User: An arginine on one of the target's helices faces a patch of aspartates on this 77-residue minibinder. The target is a ParB/Sulfiredoxin domain-containing protein from Escherichia.

Target sequence: MSEKLKIVYRPLQELSPYAHNAGTHSPEQVAQLVESIKQFGWTNPVLIDEKGEIIAGHGRVMAAEVLKMDSVPVIVLSGLTDDQKRRTAGR

Starting binder: NEKEKRRQELDEIIDALLDILVNLTDIADYLDMMRERAAKQGNPDLADIVARIMQIIAKIIEIIIELIEKYNEAKAQ

Computed backbone of the complex, before any changes:
């Protein structure tokens, strides 16, 4: 059986959110994600590059910081160009 | 050269897959918030329907990530 994508846990402090990415996540959206994680648990893993920069899942990481979680499940996407990372991470 | 042209074509495919992936993760977040709201309002049937949709979206996300990795692998050759 071929192995599926590797979901691994990474400490929050190893993830690098884009500081200038205001993102589309309002404080209200983050609060809703916090409540969802408390009620239902973590769902989709955070997508990061090989350097730990967040490609997708900024809102969940913000919610994890509010919850003071030690680590979160992530998937590492390798081999992306800098332009590809900027286009996705800036969303 | 031919190798550079092939790499550019593969990058264009990866670009499209990444765009789809980010949109799907945004959708998954919206569905997650909808499920929480439905459960909070005492509508477990709606919350269950949303959860079933979220499972489908999660499977599609996994497939897209696998495709991105396959095309990246091809690009490295």
């Amino acid at each position: 059986m071929s192995e599926k994508l590797k979901i691994v846990y990474r400490p929050l402090q190893e993830l690098s959110p884009y500081a200038h990415n205001a993102g589309t996540h309002s404080p209200e959206q983050v609060a809703q994600l916090v409540e969802s994680i408390k009620q239902f648990g973590w769902t989709n893993p955070v997508l990061i590059d090989e350097k730990g920069e967040i490609i997708a899942g900024h809102g969940r990481v913000m919610a994890a910081e509010v919850l003071k979680m030690d680590s979160v499940p992530v998937i590492v996407l390798s081999g992306l160009t800098d332009d590809q990372k900027r286009r996705t991470a800036g969303r | 050269n031919e190798k550079e042209k092939r790499r550019q074509e593969l990058d264009e495919i990866i670009d499209a897959l990444l765009d789809i992936l980010v949109n799907l993760t945004d959708i998954a977040d919206y569905l997650d918030m909808m499920r929480e709201r439905a459960a909070k309002q005492g509508n477990p049937d709606l919350a269950d329907i949303v959860a079933r949709i979220m499972q489908i979206i999660a499977k599609i996300i996994e497939i897209i990530i696998e495709l991105i990795e396959k095309y990246n692998e091809a690009k490295a050759q």

How do they meet?

Model: That arginine, R60, forms salt bridges with binder D29 and D32. The binder's first helix supplies most of the interface, reaching from target R87 and R91 to F40, while its second helix lies against target L5, L47 and I75. The structures are computed, so every binding effect here is a prediction rather than a measurement.

User: Give me a call on binder swap A28→K: keep, cut, or indifferent?

Model: Indifferent; predicted binding is flat. On the first helix, alanine only grazes target N44 and R60. Lysine rests against N44 and hydrogen-bonds to the target's T43 backbone, and binder D29 gains a hydrogen bond to N44. The added contacts bring no evident benefit, so the starting design remains the incumbent, the best so far.

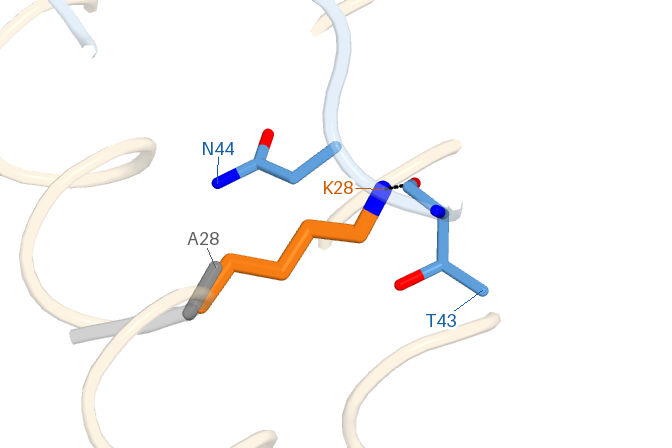
A28→K, with the old side chain gray, the new one orange, and target T43 and N44 blue. Here and below, any dashes link polar atoms that lie close in one sampled model; the text counts only contacts that most of the models share.

User: Tell me whether I65→V leaves binding better or worse than the incumbent's.

Model: Neither; modelled binding looks about equal. This second-helix isoleucine sits against target L5, L47 and I75. The smaller valine keeps L5 and I75 and trades L47 for L77, suggesting that this hydrophobic patch accepts either branched side chain. I65 stays.

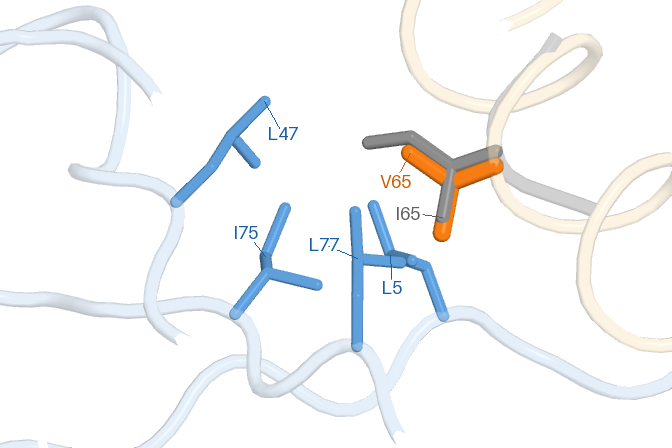
I65→V beside target L5, L47, I75 and L77.

User: Is binding impaired by E36→I?

Model: No, it's predicted to be preserved. Glutamate, late in the first helix, lies against target E35 and S36. Isoleucine also reaches Q39 and F40, but the wider contact yields no clear advantage, and the swap is set aside.

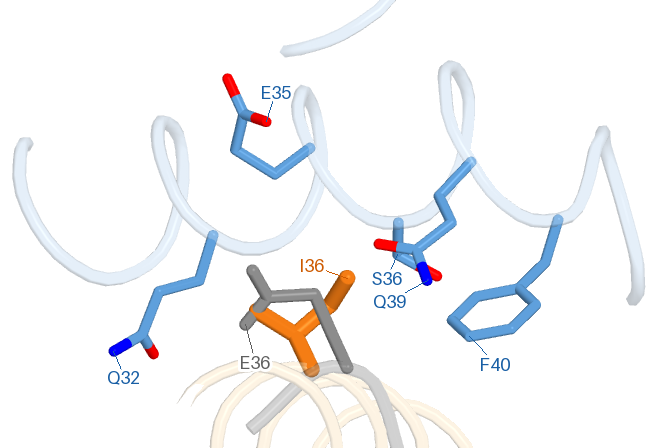
E36→I with target Q32, E35, S36, Q39 and F40.

User: Pick the word for the R37→K variant's binding: stronger or weaker?

Model: Neither; it's computed to be about equal. This first-helix arginine just brushes target Q32, and lysine makes no lasting contact. With the charge conserved, there is probably little to lose, and the incumbent stands.

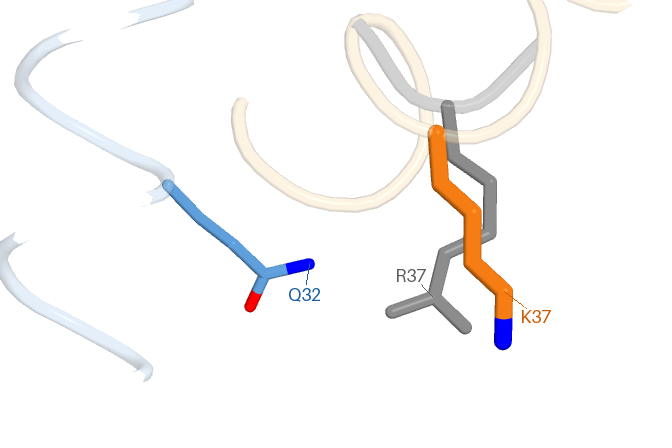
R37→K near target Q32.

User: What's the call on D29→L: keep, cut, or indifferent?

Model: Cut; predicted binding worsens sharply. Leucine cannot form the salt bridge that aspartate makes with target R60. The variant has no reliably modelled placement on the target, so blaming the lost charge pair is an inference from the incumbent's structure.

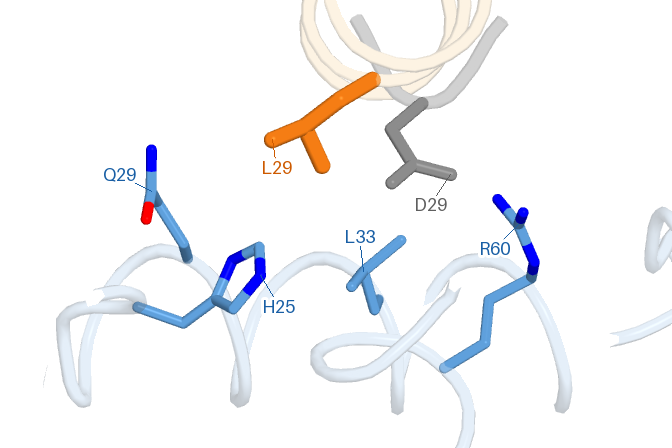
D29→L with target H25, Q29, L33 and R60.

User: Does D19→S leave binding better or worse than the incumbent's?

Model: Neither; the prediction is about level. The first-helix aspartate forms a salt bridge with target R91, which serine hardly reaches. Binder D26 pairs with R91 instead, which may make up for the loss. D19 stays.

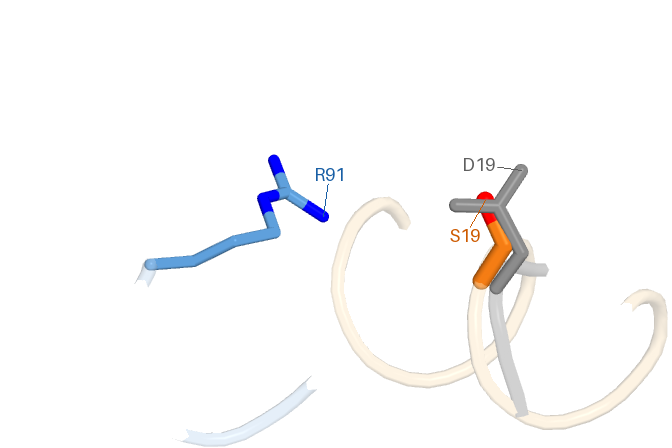
D19→S beside target R91.

User: Is binding impaired by D19→E?

Model: No, it's expected to hold. Glutamate keeps the charge but is longer, and the salt bridge to target R91 fades to a glancing contact. Taken with serine, this step suggests that the bridge is dispensable. The incumbent is unchanged.

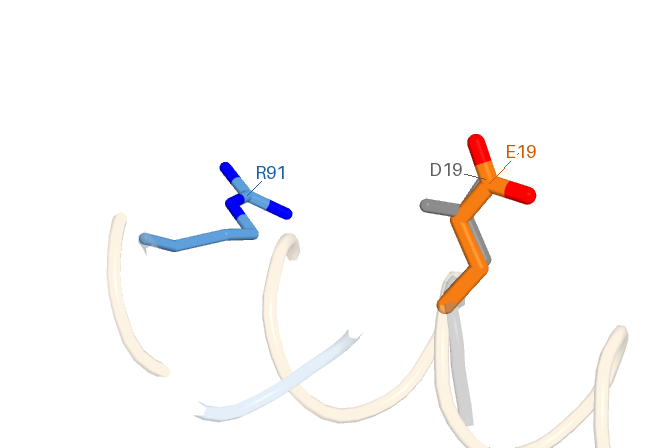
D19→E beside target R91.

User: Stronger or weaker binding with V22→L?

Model: Stronger, in the prediction. Valine, midway along the first helix, nestles against target T88 and R91, and leucine keeps those partners. Elsewhere, binder D15 settles against target R87, and binder I68 against target L77. The larger side chain plausibly fills the space better, since even arginine offers a nonpolar stem to lean on. V22→L enters the incumbent.

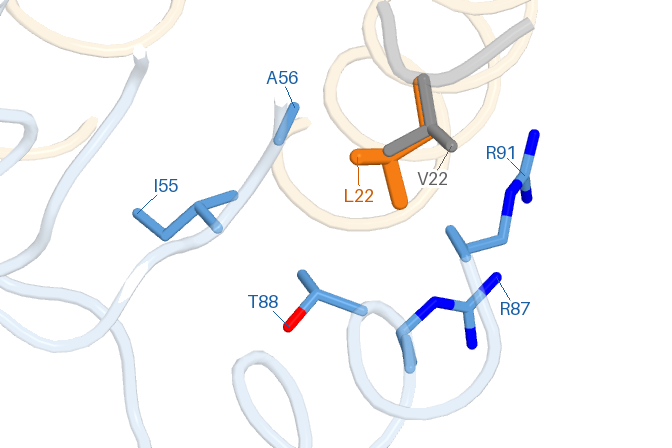
V22→L among target I55, A56, R87, T88 and R91.

User: Give me a call on L22→E: keep, cut, or indifferent?

Model: Cut; computed binding is far worse. Leucine's fit against target T88 and R91 gives way to a complex too uncertain to read contacts from. Despite the arginines nearby, this spot seems to need a hydrophobic side chain, perhaps because a carboxylate is costly to shield from water.

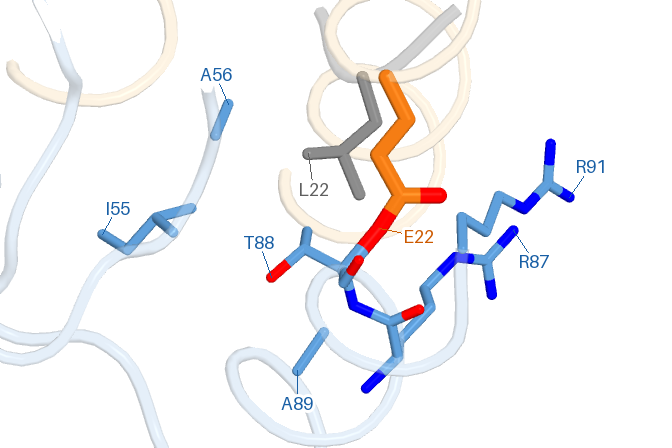
L22→E with target I55, A56, R87, T88, A89 and R91.

User: Tell me whether E36→W binds better or worse than the incumbent.

Model: Better, as modelled. Tryptophan keeps glutamate's contacts with target E35 and S36 and adds Q32 and F40, while binder R37 gains a hydrogen bond to Q32. Isoleucine also removed the charge and reached F40, without benefit in the earlier design, so the broad aromatic ring may be what matters. E36→W is carried forward with V22→L.

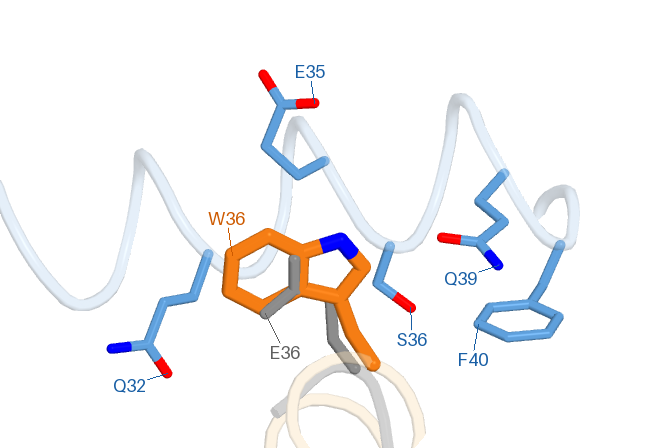
E36→W with target Q32, E35, S36, Q39 and F40.

User: Is binding impaired by D29→F?

Model: Yes, it's predicted to be impaired. Phenylalanine gives up the salt bridge to target R60 and lies against H25, Q29 and L33. That new surface apparently repays only part of the loss, so D29 stays.

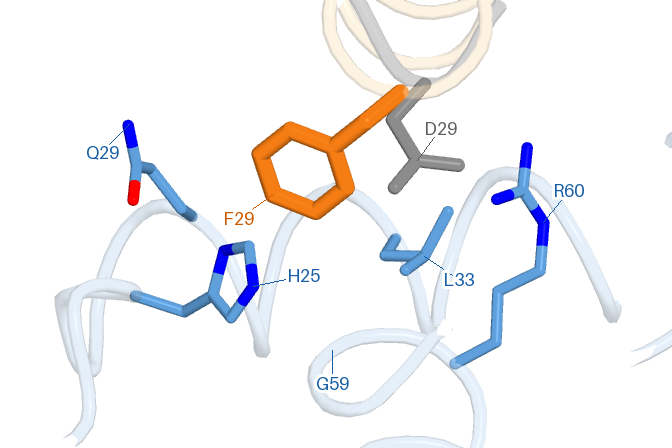
D29→F among target H25, Q29, L33, G59 and R60.

User: Pick the word for binding with R35→A: stronger or weaker?

Model: Much weaker, by prediction. Both side chains touch target F40 from the first helix, but with alanine, binder W36 loses its own contact with F40. A new backbone hydrogen bond between binder D32 and target S36 does not rescue it. The long arginine may help seat the aromatic rings together, and it is retained.

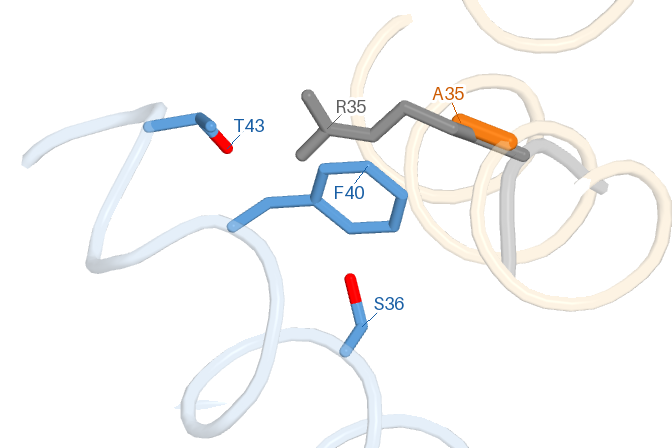
R35→A with target S36, F40 and T43.

User: Keep, cut, or indifferent on D29→N?

Model: Cut; modelled binding falls steeply. Asparagine is nearly aspartate's shape but neutral, and the salt bridge to target R60 becomes a hydrogen bond. Binder D32 also loses its bridge to R60, and binder M33 and I65 part from target Q29 and L47, respectively, although W36 gains a hydrogen bond to target Q39. With leucine and phenylalanine also faring poorly, negative charge looks like the requirement here.

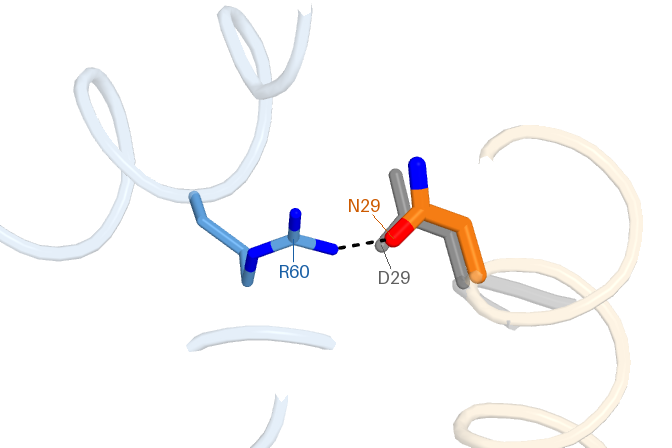
D29→N beside target R60.

User: Does E69→D leave binding better or worse than the incumbent's?

Model: Neither; expected binding is about equal. This second-helix glutamate only skims target L5, V76 and L77, and the shorter aspartate skims L77 alone. The position appears peripheral, and E69 stays.

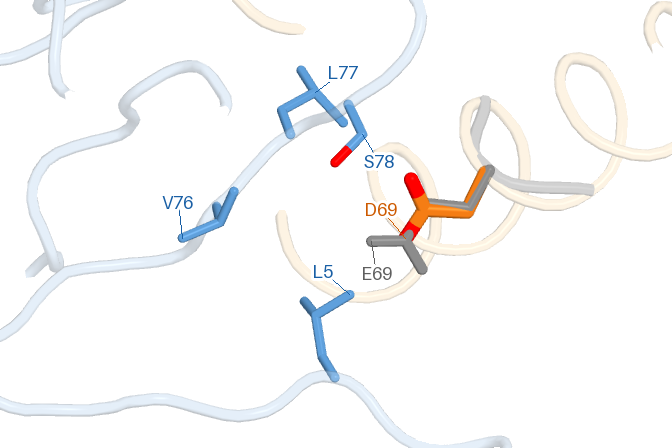
E69→D near target L5, V76, L77 and S78.

User: Is binding impaired by M33→Q?

Model: Yes, computed binding is impaired. In the incumbent, this first-helix methionine lies along target Q29, Q32 and L33, whereas glutamine keeps only a faint contact with Q32. Their lengths are similar, so the polar amide is probably a poorer match for this surface. M33 is retained.

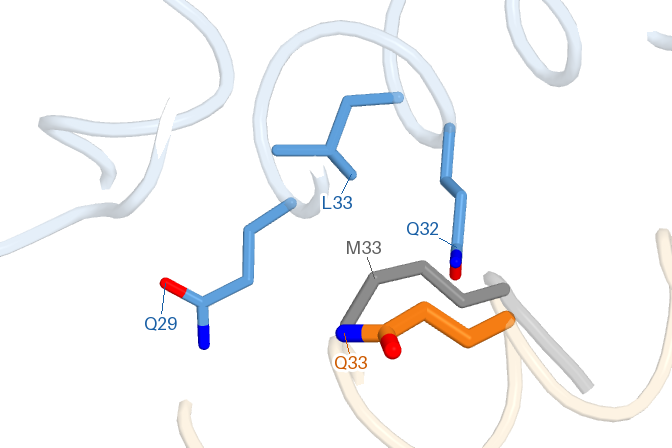
M33→Q with target Q29, Q32 and L33.

User: Is the L21→V variant's binding stronger or weaker?

Model: Weaker, in the prediction. Leucine reaches from the first helix to target L47, which the shorter valine scarcely meets. Farther along, binder W36 loses contact with target F40, hinting that leucine's reach helps position the whole helix. The swap is dropped.

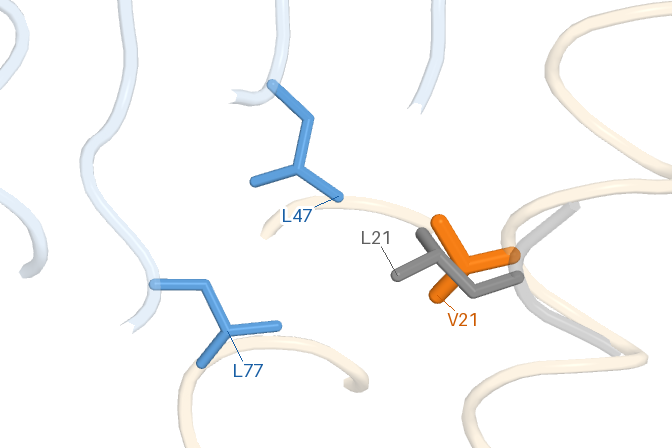
L21→V near target L47 and L77.

User: Give me a call on T25→D: keep, cut, or indifferent?

Model: Keep; predicted binding improves greatly. Threonine, on the first helix, rests against target A56. Aspartate preserves that contact, hydrogen-bonds to the target's G57 backbone and forms a salt bridge with R60. Binder D29 also gains contact with target L33. In exchange, binder D32 loses its bridge to R60, and binder M54 and I65 leave target T43 and L47, respectively. A short carboxylate that engages both the loop backbone and the arginine probably outweighs those losses. This step gives the new incumbent.

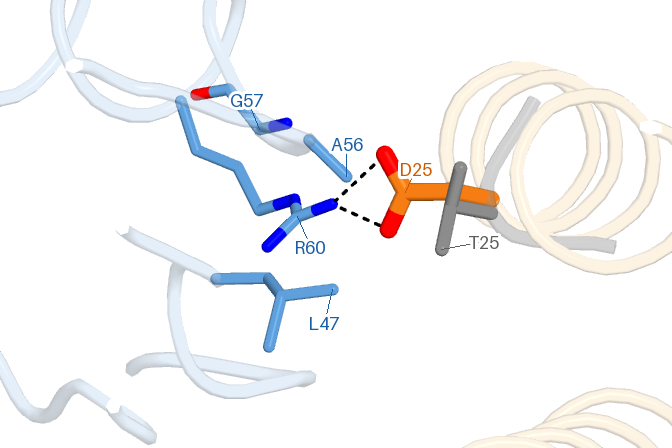
T25→D with target L47, A56, G57 and R60.

User: Which design comes out best overall?

Model: The one carrying V22→L/T25→D/E36→W. It is predicted to bind far better than the start, and its interface is modelled with confidence.

Final binder: NEKEKRRQELDEIIDALLDILLNLDDIADYLDMMRWRAAKQGNPDLADIVARIMQIIAKIIEIIIELIEKYNEAKAQ

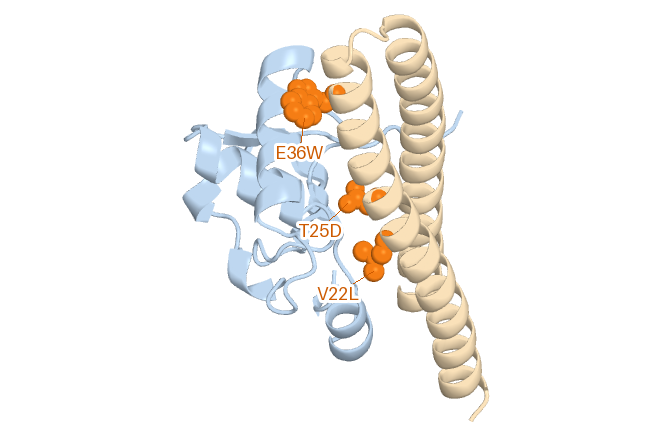
The whole final complex, with the target pale blue, the binder pale orange, and the side chains changed by V22→L/T25→D/E36→W as orange spheres.

User: What does this target want from a binder?

Model: The predictions favor a helix with an acidic center and well-fitted nonpolar contacts on either side. At the center, binder D25 and D29 pair with target R60, and D25 also reaches the target's G57 backbone. Every neutral replacement tried at binder position 29 lowers predicted binding, even the look-alike asparagine.

On one side, they favor leucine at binder positions 21 and 22. Valine does less well at either, and glutamate at 22 does very poorly despite the neighboring target arginines. On the other side, they favor binder M33, R35 and W36 along the target helix running from Q29 to F40: a flexible nonpolar chain, a long arginine and a broad aromatic ring. Avoid glutamine at 33 and alanine at 35.

Binder positions 19, 37, 65 and 69 tolerate the modest swaps tried, and lysine at 28 adds hydrogen bonds without a predicted gain. The computed gains come from placing negative charge beside target R60 and fitting larger hydrophobic side chains near target T88 and F40.